# How a nanobody sits on thioredoxin

The starting design is a nanobody that lays its CDR3 loop across several surface loops of its target, the small redox protein thioredoxin.

Target sequence: MSVIEIKTKSDFDTLIKKTPFVAVQAHATWCGPCKAISPMFNKHAASLAIENTYAFARFDTDEVPDLAQEFGIRSIPAFFLFENGEKTSNLSGANPPALKKAVESLSEKAKAEGGKISTNEEF

Starting nanobody: QLQLVESGGGLVQAGGSMRLSCAASGSIIGYRMGWHRQAPGKQRELVAAIIGGKLTYDDSVKGRFTISRDNTKNTVYLQMNSLKVEDTAVYYCARVDMIEYRAYWYWGQGTQVTVSS

Modelled complex:
Amino acid sequence: MSVIEIKTKSDFDTLIKKTPFVAVQAHATWCGPCKAISPMFNKHAASLAIENTYAFARFDTDEVPDLAQEFGIRSIPAFFLFENGEKTSNLSGANPPALKKAVESLSEKAKAEGGKISTNEEF
Amino acid sequence: QLQLVESGGGLVQAGGSMRLSCAASGSIIGYRMGWHRQAPGKQRELVAAIIGGKLTYDDSVKGRFTISRDNTKNTVYLQMNSLKVEDTAVYYCARVDMIEYRAYWYWGQGTQVTVSS
């Protein structure tokens, strides 16, 4: 599945409330290291995302400054991993091996959850 | 440690002009320099940025604000014309350092701009 573009803090809050596992990239269009790693993040989303269970999202720190401030961002790219609405880890910088390890580790947890059905939406 | 010191803020009438200055304790050459602002009850937002010969402006200030720099003084300016009450905010200077695998922000302390009608 493709990476979700977060346009507002409210969009982000809604996403983490409804999705058990979320990987988030903070970036900006002028950021060279962000451009270098974004294709890898996109590929991870395509291979690892699970509908309703494991989402991949991105936001631009210039476009969503309240979210950037809430995350305490001092550098980009930055990656944040959420489990059941709580941030459980973060990474900074364009580090492909570290990103791969982090999103695959979360994928293993998501696969354990991925067979479960939301009571309201599956009926 | 890099220090960024903003000055030039104050009270101005709507329609007026003001110039902000940002004095850096180190070189600004080769760095992305920018102005951000934070209005009461809102989050900090980008106003203008300059890197090399490229300029970026928020749509709300295009044609009214001009970012410029003096490399010999390590100083960045924001010329603000045709000021509106909506431009009232604390204005922050920023420098972005490009390290091997990340872009990192350094911030000034801010200067208050108040536009009265």

Numbering is sequential along each chain, and residues belong to the nanobody unless marked as the target's. Nothing here is measured in a lab: every structure and outcome is a computed prediction.

In CDR3, V96, M98, A103 and W105 gather around target W30. Y101, A103 and W105 form backbone hydrogen bonds with target A94, I76 and R74, respectively. R32 in CDR1 also rests on target W30 and makes a salt bridge with target D62. From the framework, L46 meets target D62, and Q43 meets target P65 and D66. Each mutant is built on, and compared with, the working design, meaning the best so far.

## CDR3 along the target's loops

Q: Is Y101→L/R102→K deleterious to binding?

A: Yes, severely, in the prediction. Y101 lies against target G93 and A94, and R102 against target S75. The mutant gives up an aromatic ring and a flat guanidinium group and has no reliable pose, so neither loss can be singled out.

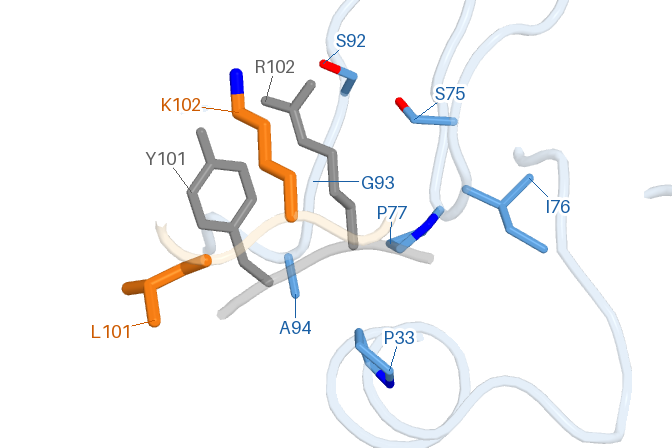
Y101→L/R102→K near target S75, G93 and A94, with old side chains gray, new ones orange and target residues blue. Throughout, dashed lines are the polar contacts of just the one model drawn; only those that persist from model to model count as bonds in the text.

Q: Does R102→K/A103→V/W105→P improve the fit?

A: No, predicted binding is far worse. A103 and W105 both touch target W30 and bond to the target's backbone. The mutant's placement is uncertain, but valine may crowd the site, and proline has neither a large aromatic face nor a backbone NH.

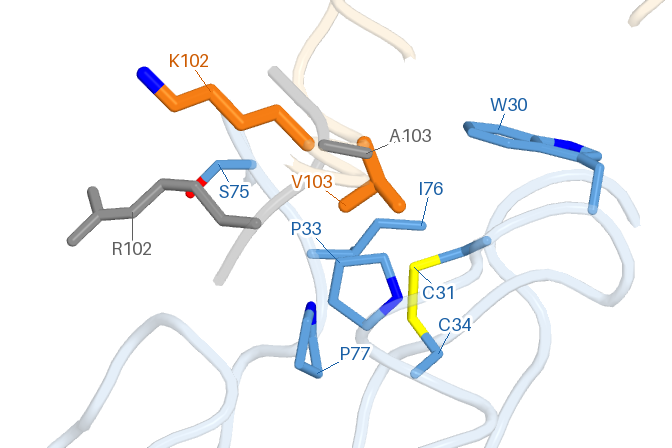
A103→V and R102→K, laid onto the earlier pose, near target W30, S75 and I76.

Q: Should W105→Q bind worse than the working design?

A: Yes, it is expected to bind worse. The tryptophan spans target W30, S75 and I76, while the glutamine mutant cannot be placed with confidence. A smaller, polar side chain probably cannot cover this largely nonpolar patch.

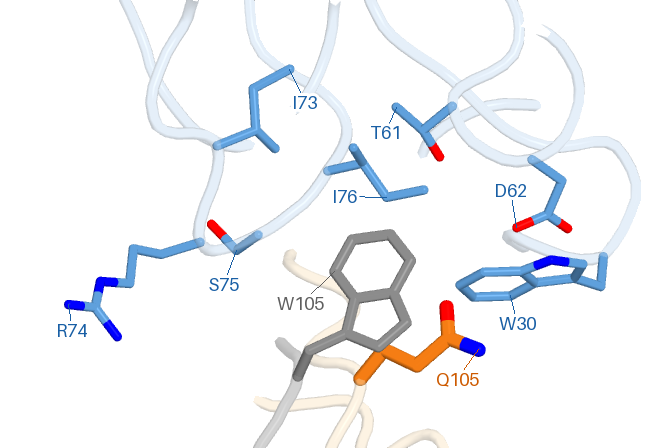
W105→Q beside target W30, R74, S75 and I76.

Q: Plainly, does Y104→E help or harm binding?

A: It helps greatly in the prediction and joins the working design. Tyrosine hydrogen-bonds to target R74 and leans on both it and target S75. Glutamate keeps only the serine contact, while framework E45 gains one with target P65. A negative charge near target R74 may be favorable, but no salt bridge appears, and the contacts do not explain so large a gain.

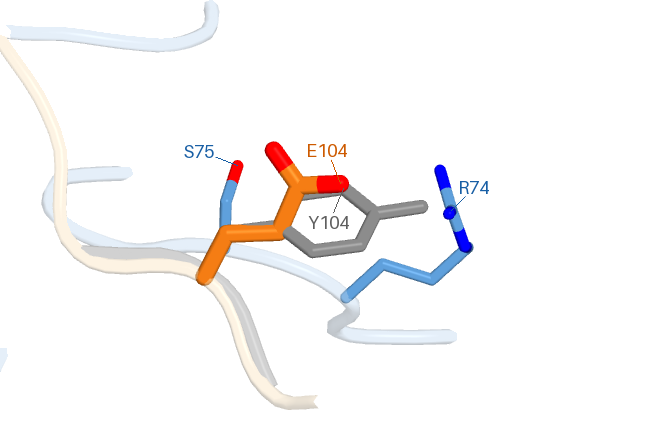
Y104→E beside target R74 and S75.

## Around target W30

Q: Is R32→H/W105→D damaging to binding?

A: Yes, the predicted damage is large. Both original side chains press on target W30, and R32 also pairs with target D62. No dependable pose emerges, though aspartate would put a charge where a broad ring used to lie.

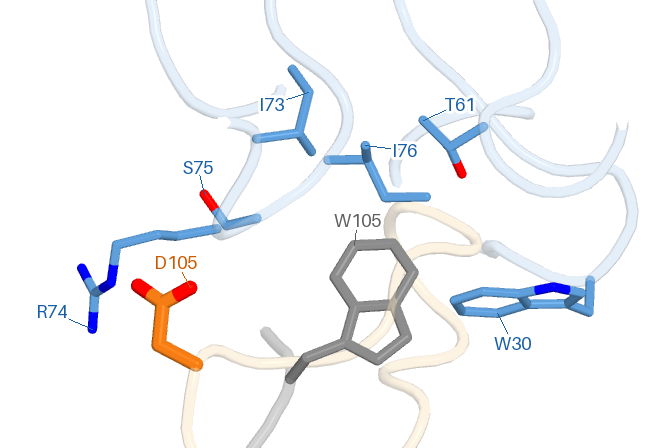
W105→D, laid onto the earlier pose, near target W30, R74 and I76.

Q: Does R32→M/W105→L make the interface more complementary?

A: No, modelled binding falls sharply. Both replacements could in principle suit the ring of target W30, yet the mutant has no convincing placement. Hydrophobicity alone seems unable to replace the shape and charge of the original pair.

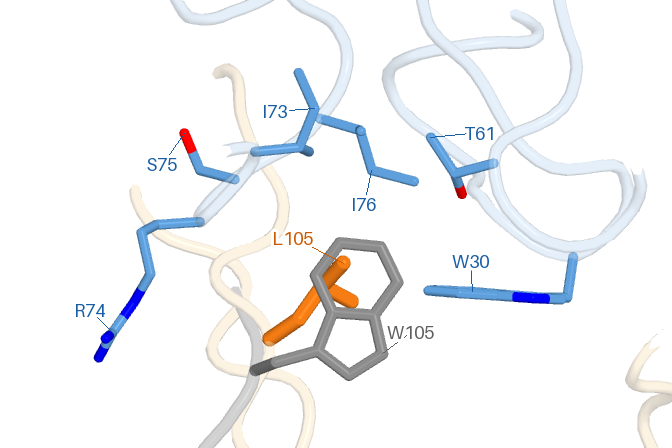
W105→L beside target W30, S75 and I76.

Q: Would R32→W/Y101→L bind less well than the working design?

A: Yes, far less well, by prediction. Tryptophan cannot reproduce the salt bridge from R32 to target D62, and leucine removes the ring beside target A94. With the new pose uncertain, either or both could be responsible.

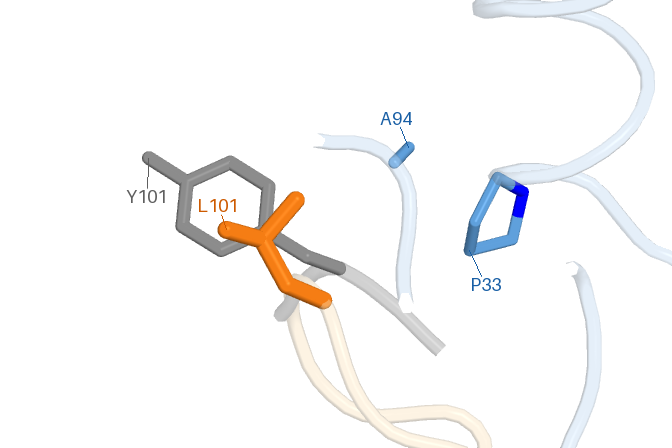
Y101→L, laid onto the earlier pose, near target P33 and A94.

Q: Does E104→S/W105→K help or hurt?

A: It hurts predicted binding badly. E104 touches target S75, and W105 now covers target W30 and R74 through I76. The new contacts are unclear, but removing an acid and adding a lysine could repel target R74, on top of losing the aromatic packing.

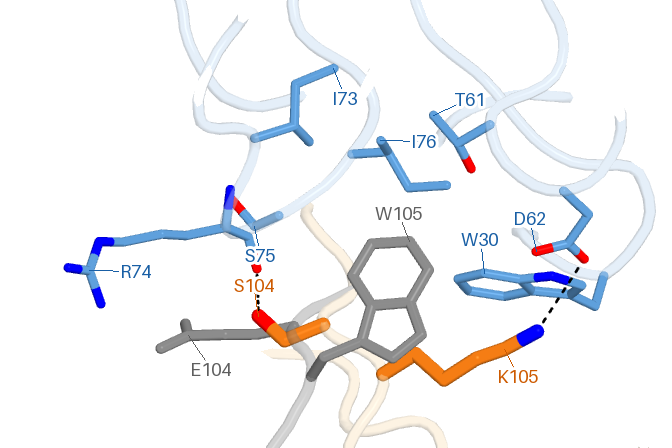
E104→S/W105→K near target W30, R74 and S75.

## CDR1 and the middle of CDR3

Q: Is G30→D/I99→T/R102→A deleterious?

A: No, predicted binding is much better, and all three mutations carry forward. Position 30 in CDR1 has no lasting target contact before or after, and position 99 only grazes target P33 either way. A102 trades arginine's packing against target S75 for faint contacts with target P33, I76, P77 and G93. These small shifts leave the gain unexplained, and no single mutation can claim it.

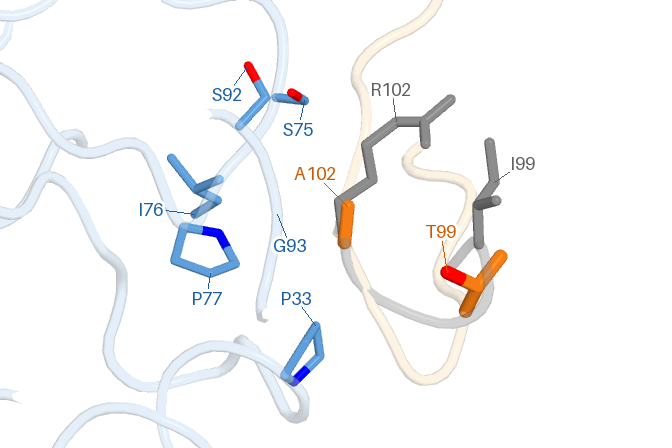
R102→A and I99→T near target P33, S75 and P77.

Q: Does R32→L improve complementarity?

A: No, computed binding is far worse. Leucine still meets target W30, but the salt bridge to target D62 disappears. The framework also loosens, with L46 leaving target D62 and Q43 leaving target Q69. Arginine apparently offers more than a surface for the tryptophan to rest on.

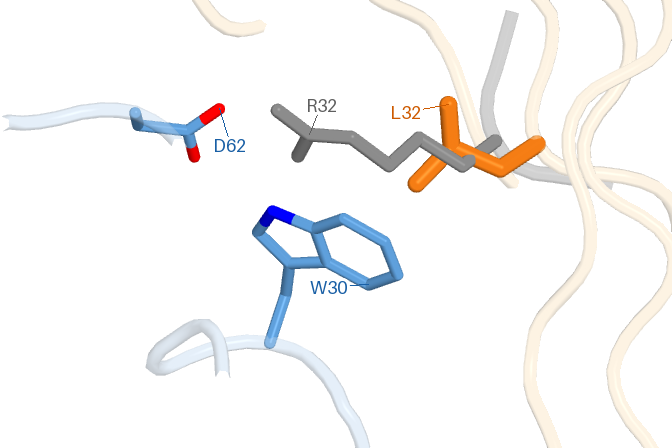
R32→L beside target W30 and D62.

Q: Should R32→Q/V96→L/Y101→L fall behind the working design?

A: Yes, far behind in predicted binding. R32 and V96 both contact target W30, and Y101 bonds to the backbone of target A94. Lost charge, extra bulk at 96 and the missing ring are all plausible causes, with no trustworthy pose to decide among them.

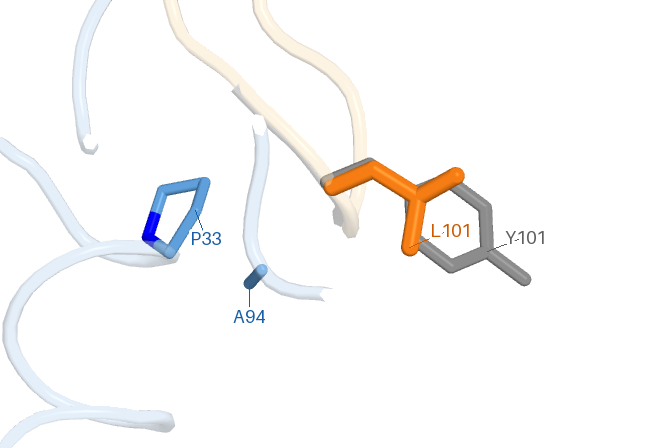
Y101→L beside target P33 and A94.

Q: Is A103→Q a help or a hindrance?

A: A major hindrance, the prediction says. Alanine tucks against target W30 while its backbone bonds to target I76. The mutant has no settled pose, and a likely reason is that glutamine needs more room than the closely paired backbones allow.

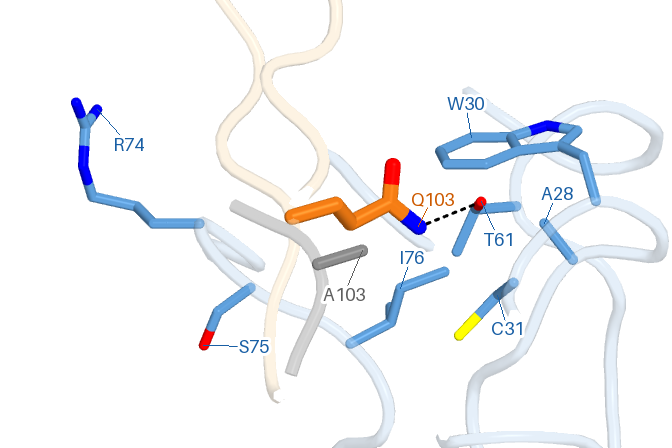
A103→Q near target W30, C31 and I76.

## CDR2 and the rim near target G93

Q: Is I51→E/A102→R harmful to binding?

A: No, predicted binding improves, and both mutations are kept. In CDR2, I51 has no steady partner, whereas E51 brushes target W30. The restored R102 adds light contacts with target S75 and S92 to those alanine makes. Meanwhile R32 loses its salt bridge with target D62, so that pairing appears dispensable here. The contacts give no clear reason for the gain.

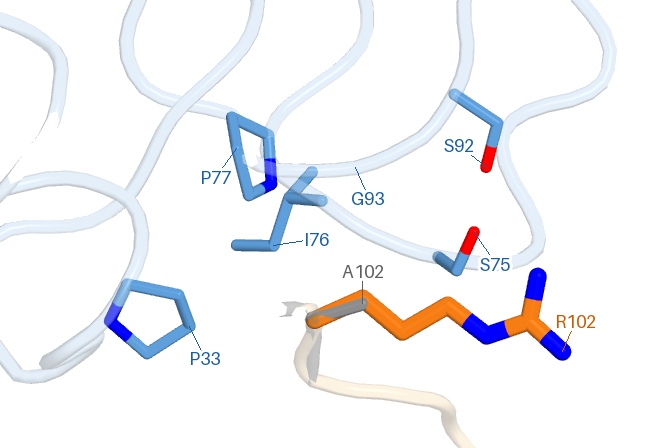
A102→R near target P33, S75, S92 and G93.

Q: Does Y101→W give a better fit?

A: No, predicted binding is about the same, so Y101 stays. Tryptophan keeps the packing and backbone bond with target A94, though it no longer lies against target G93. The position seems to accept a larger ring while that bond holds.

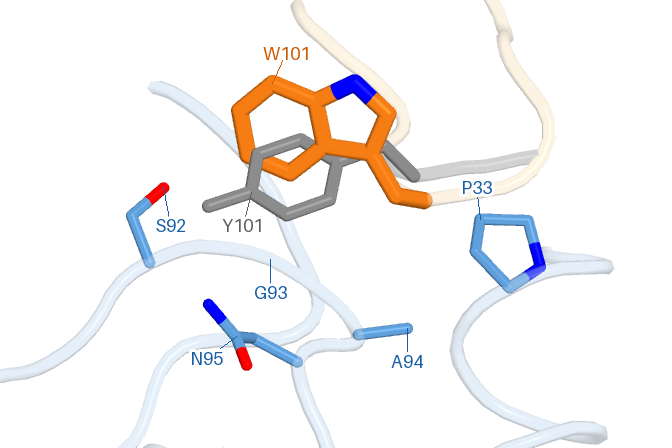
Y101→W beside target G93 and A94.

Q: Should R102→H bind worse than the working design?

A: No, it is expected to bind about equally, and R102 stays. Histidine skims the same target residues as arginine, apart from target S92. Such glancing contact probably places few demands on the side chain.

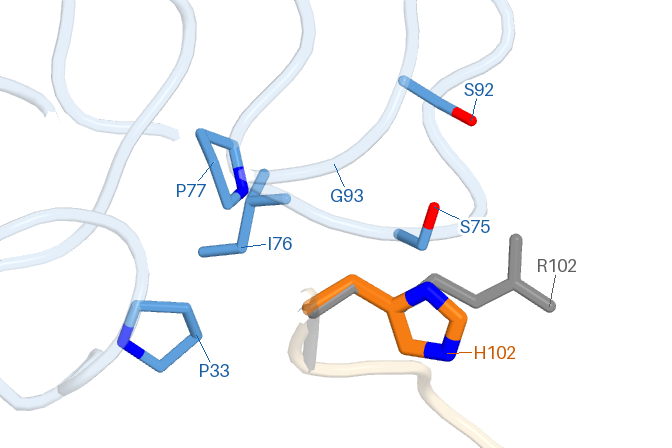
R102→H near target S75, P77 and S92.

## Where the CDRs meet target W30 and P33

Q: Put simply, does R32→S help or harm?

A: It harms predicted binding greatly. R32 still lies against target W30, and the serine mutant cannot be positioned reliably. Since the salt bridge is already absent, arginine's reach, flat end or overall charge probably matters in its own right.

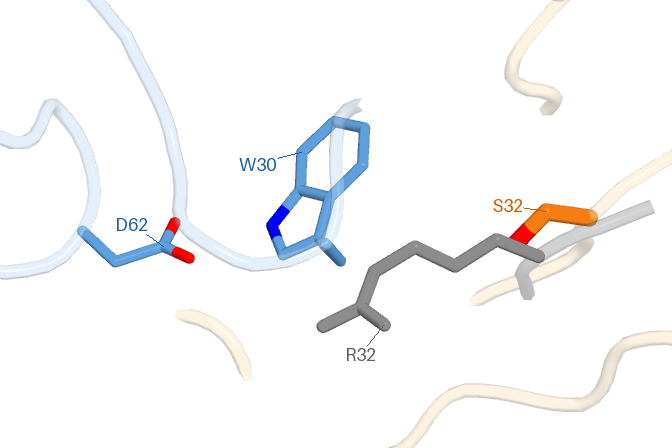
R32→S beside target W30 and D62.

Q: Is R32→F/T99→L detrimental?

A: Yes, strongly so in the model. T99 only skims target P33, while R32 sits against target W30. The mutant's pose is unresolved. Earlier results make the loss of arginine the likelier cause, although this pair does not isolate it.

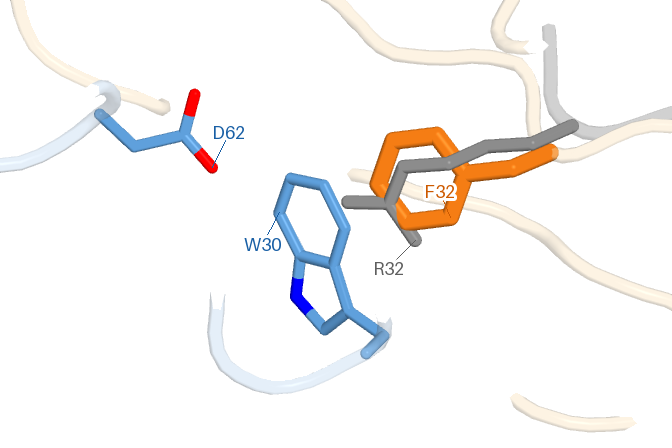
R32→F beside target W30 and D62.

Q: Does E51→M/A103→L/E104→H improve the interface?

A: No, predicted binding drops steeply. E51 and A103 border target W30, and E104 rests on target S75. The new contacts cannot be read with confidence. Leucine may crowd position 103, as glutamine seems to, and losing both acids could add to the cost.

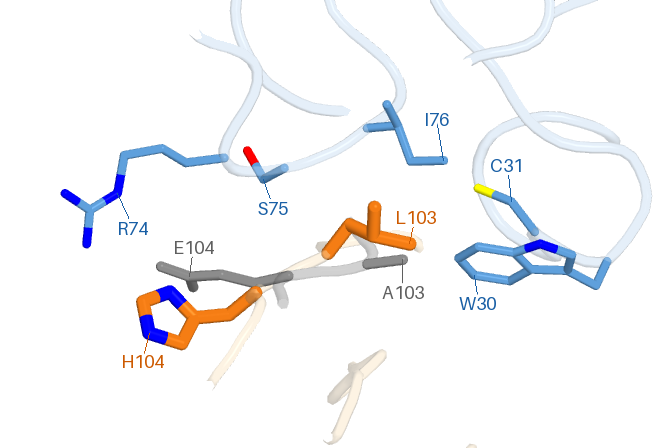
A103→L and E104→H, laid onto the earlier pose, near target W30, R74 and S75.

Q: Would R32→H/E100→F/R102→L bind more weakly than the working design?

A: Yes, it is predicted to be weaker. H32 keeps contact with target W30, and F100, like the glutamate before it, only grazes target P33 and A94. L102 settles against target S75, and W105 gains target I73. The added packing may partly offset the loss of R32, but the effects cannot be separated.

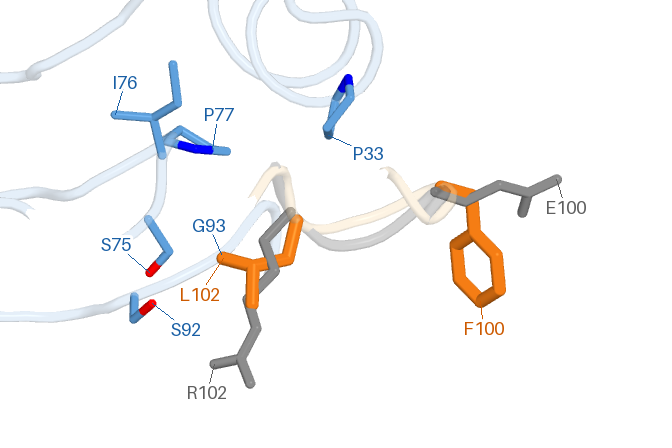
R102→L and E100→F near target P33, S75 and G93.

## The whole interface

The best design overall carries G30→D/I51→E/I99→T/Y104→E, with position 102 back at its original arginine. It ranks far above the start, and its interface is confidently predicted.

Final nanobody: QLQLVESGGGLVQAGGSMRLSCAASGSIIDYRMGWHRQAPGKQRELVAAIEGGKLTYDDSVKGRFTISRDNTKNTVYLQMNSLKVEDTAVYYCARVDMTEYRAEWYWGQGTQVTVSS

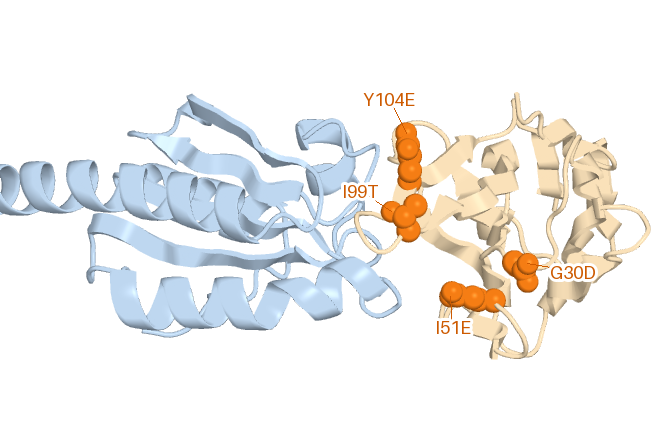
The final complex, with thioredoxin pale blue, the nanobody pale orange and side chains that differ from the start as orange spheres.

The predictions favor a binder that surrounds target W30 with R32, V96, M98, A103 and W105, while positions 101, 103 and 105 hydrogen-bond to the target's backbone. Framework Q43, E45 and L46 extend the interface over target D62 and the neighboring helix.

The clearest preferences are arginine at 32, a small alanine at 103, glutamate over tyrosine at 104, and the broad ring of tryptophan at 105. Position 101 accepts tyrosine or tryptophan, and 102 accommodates arginine, histidine or alanine. D30, E51 and T99 belong to the best design, but their individual value is untested. The changes to avoid, by these predictions, are replacing R32, enlarging A103 and trading W105 for a smaller or charged side chain.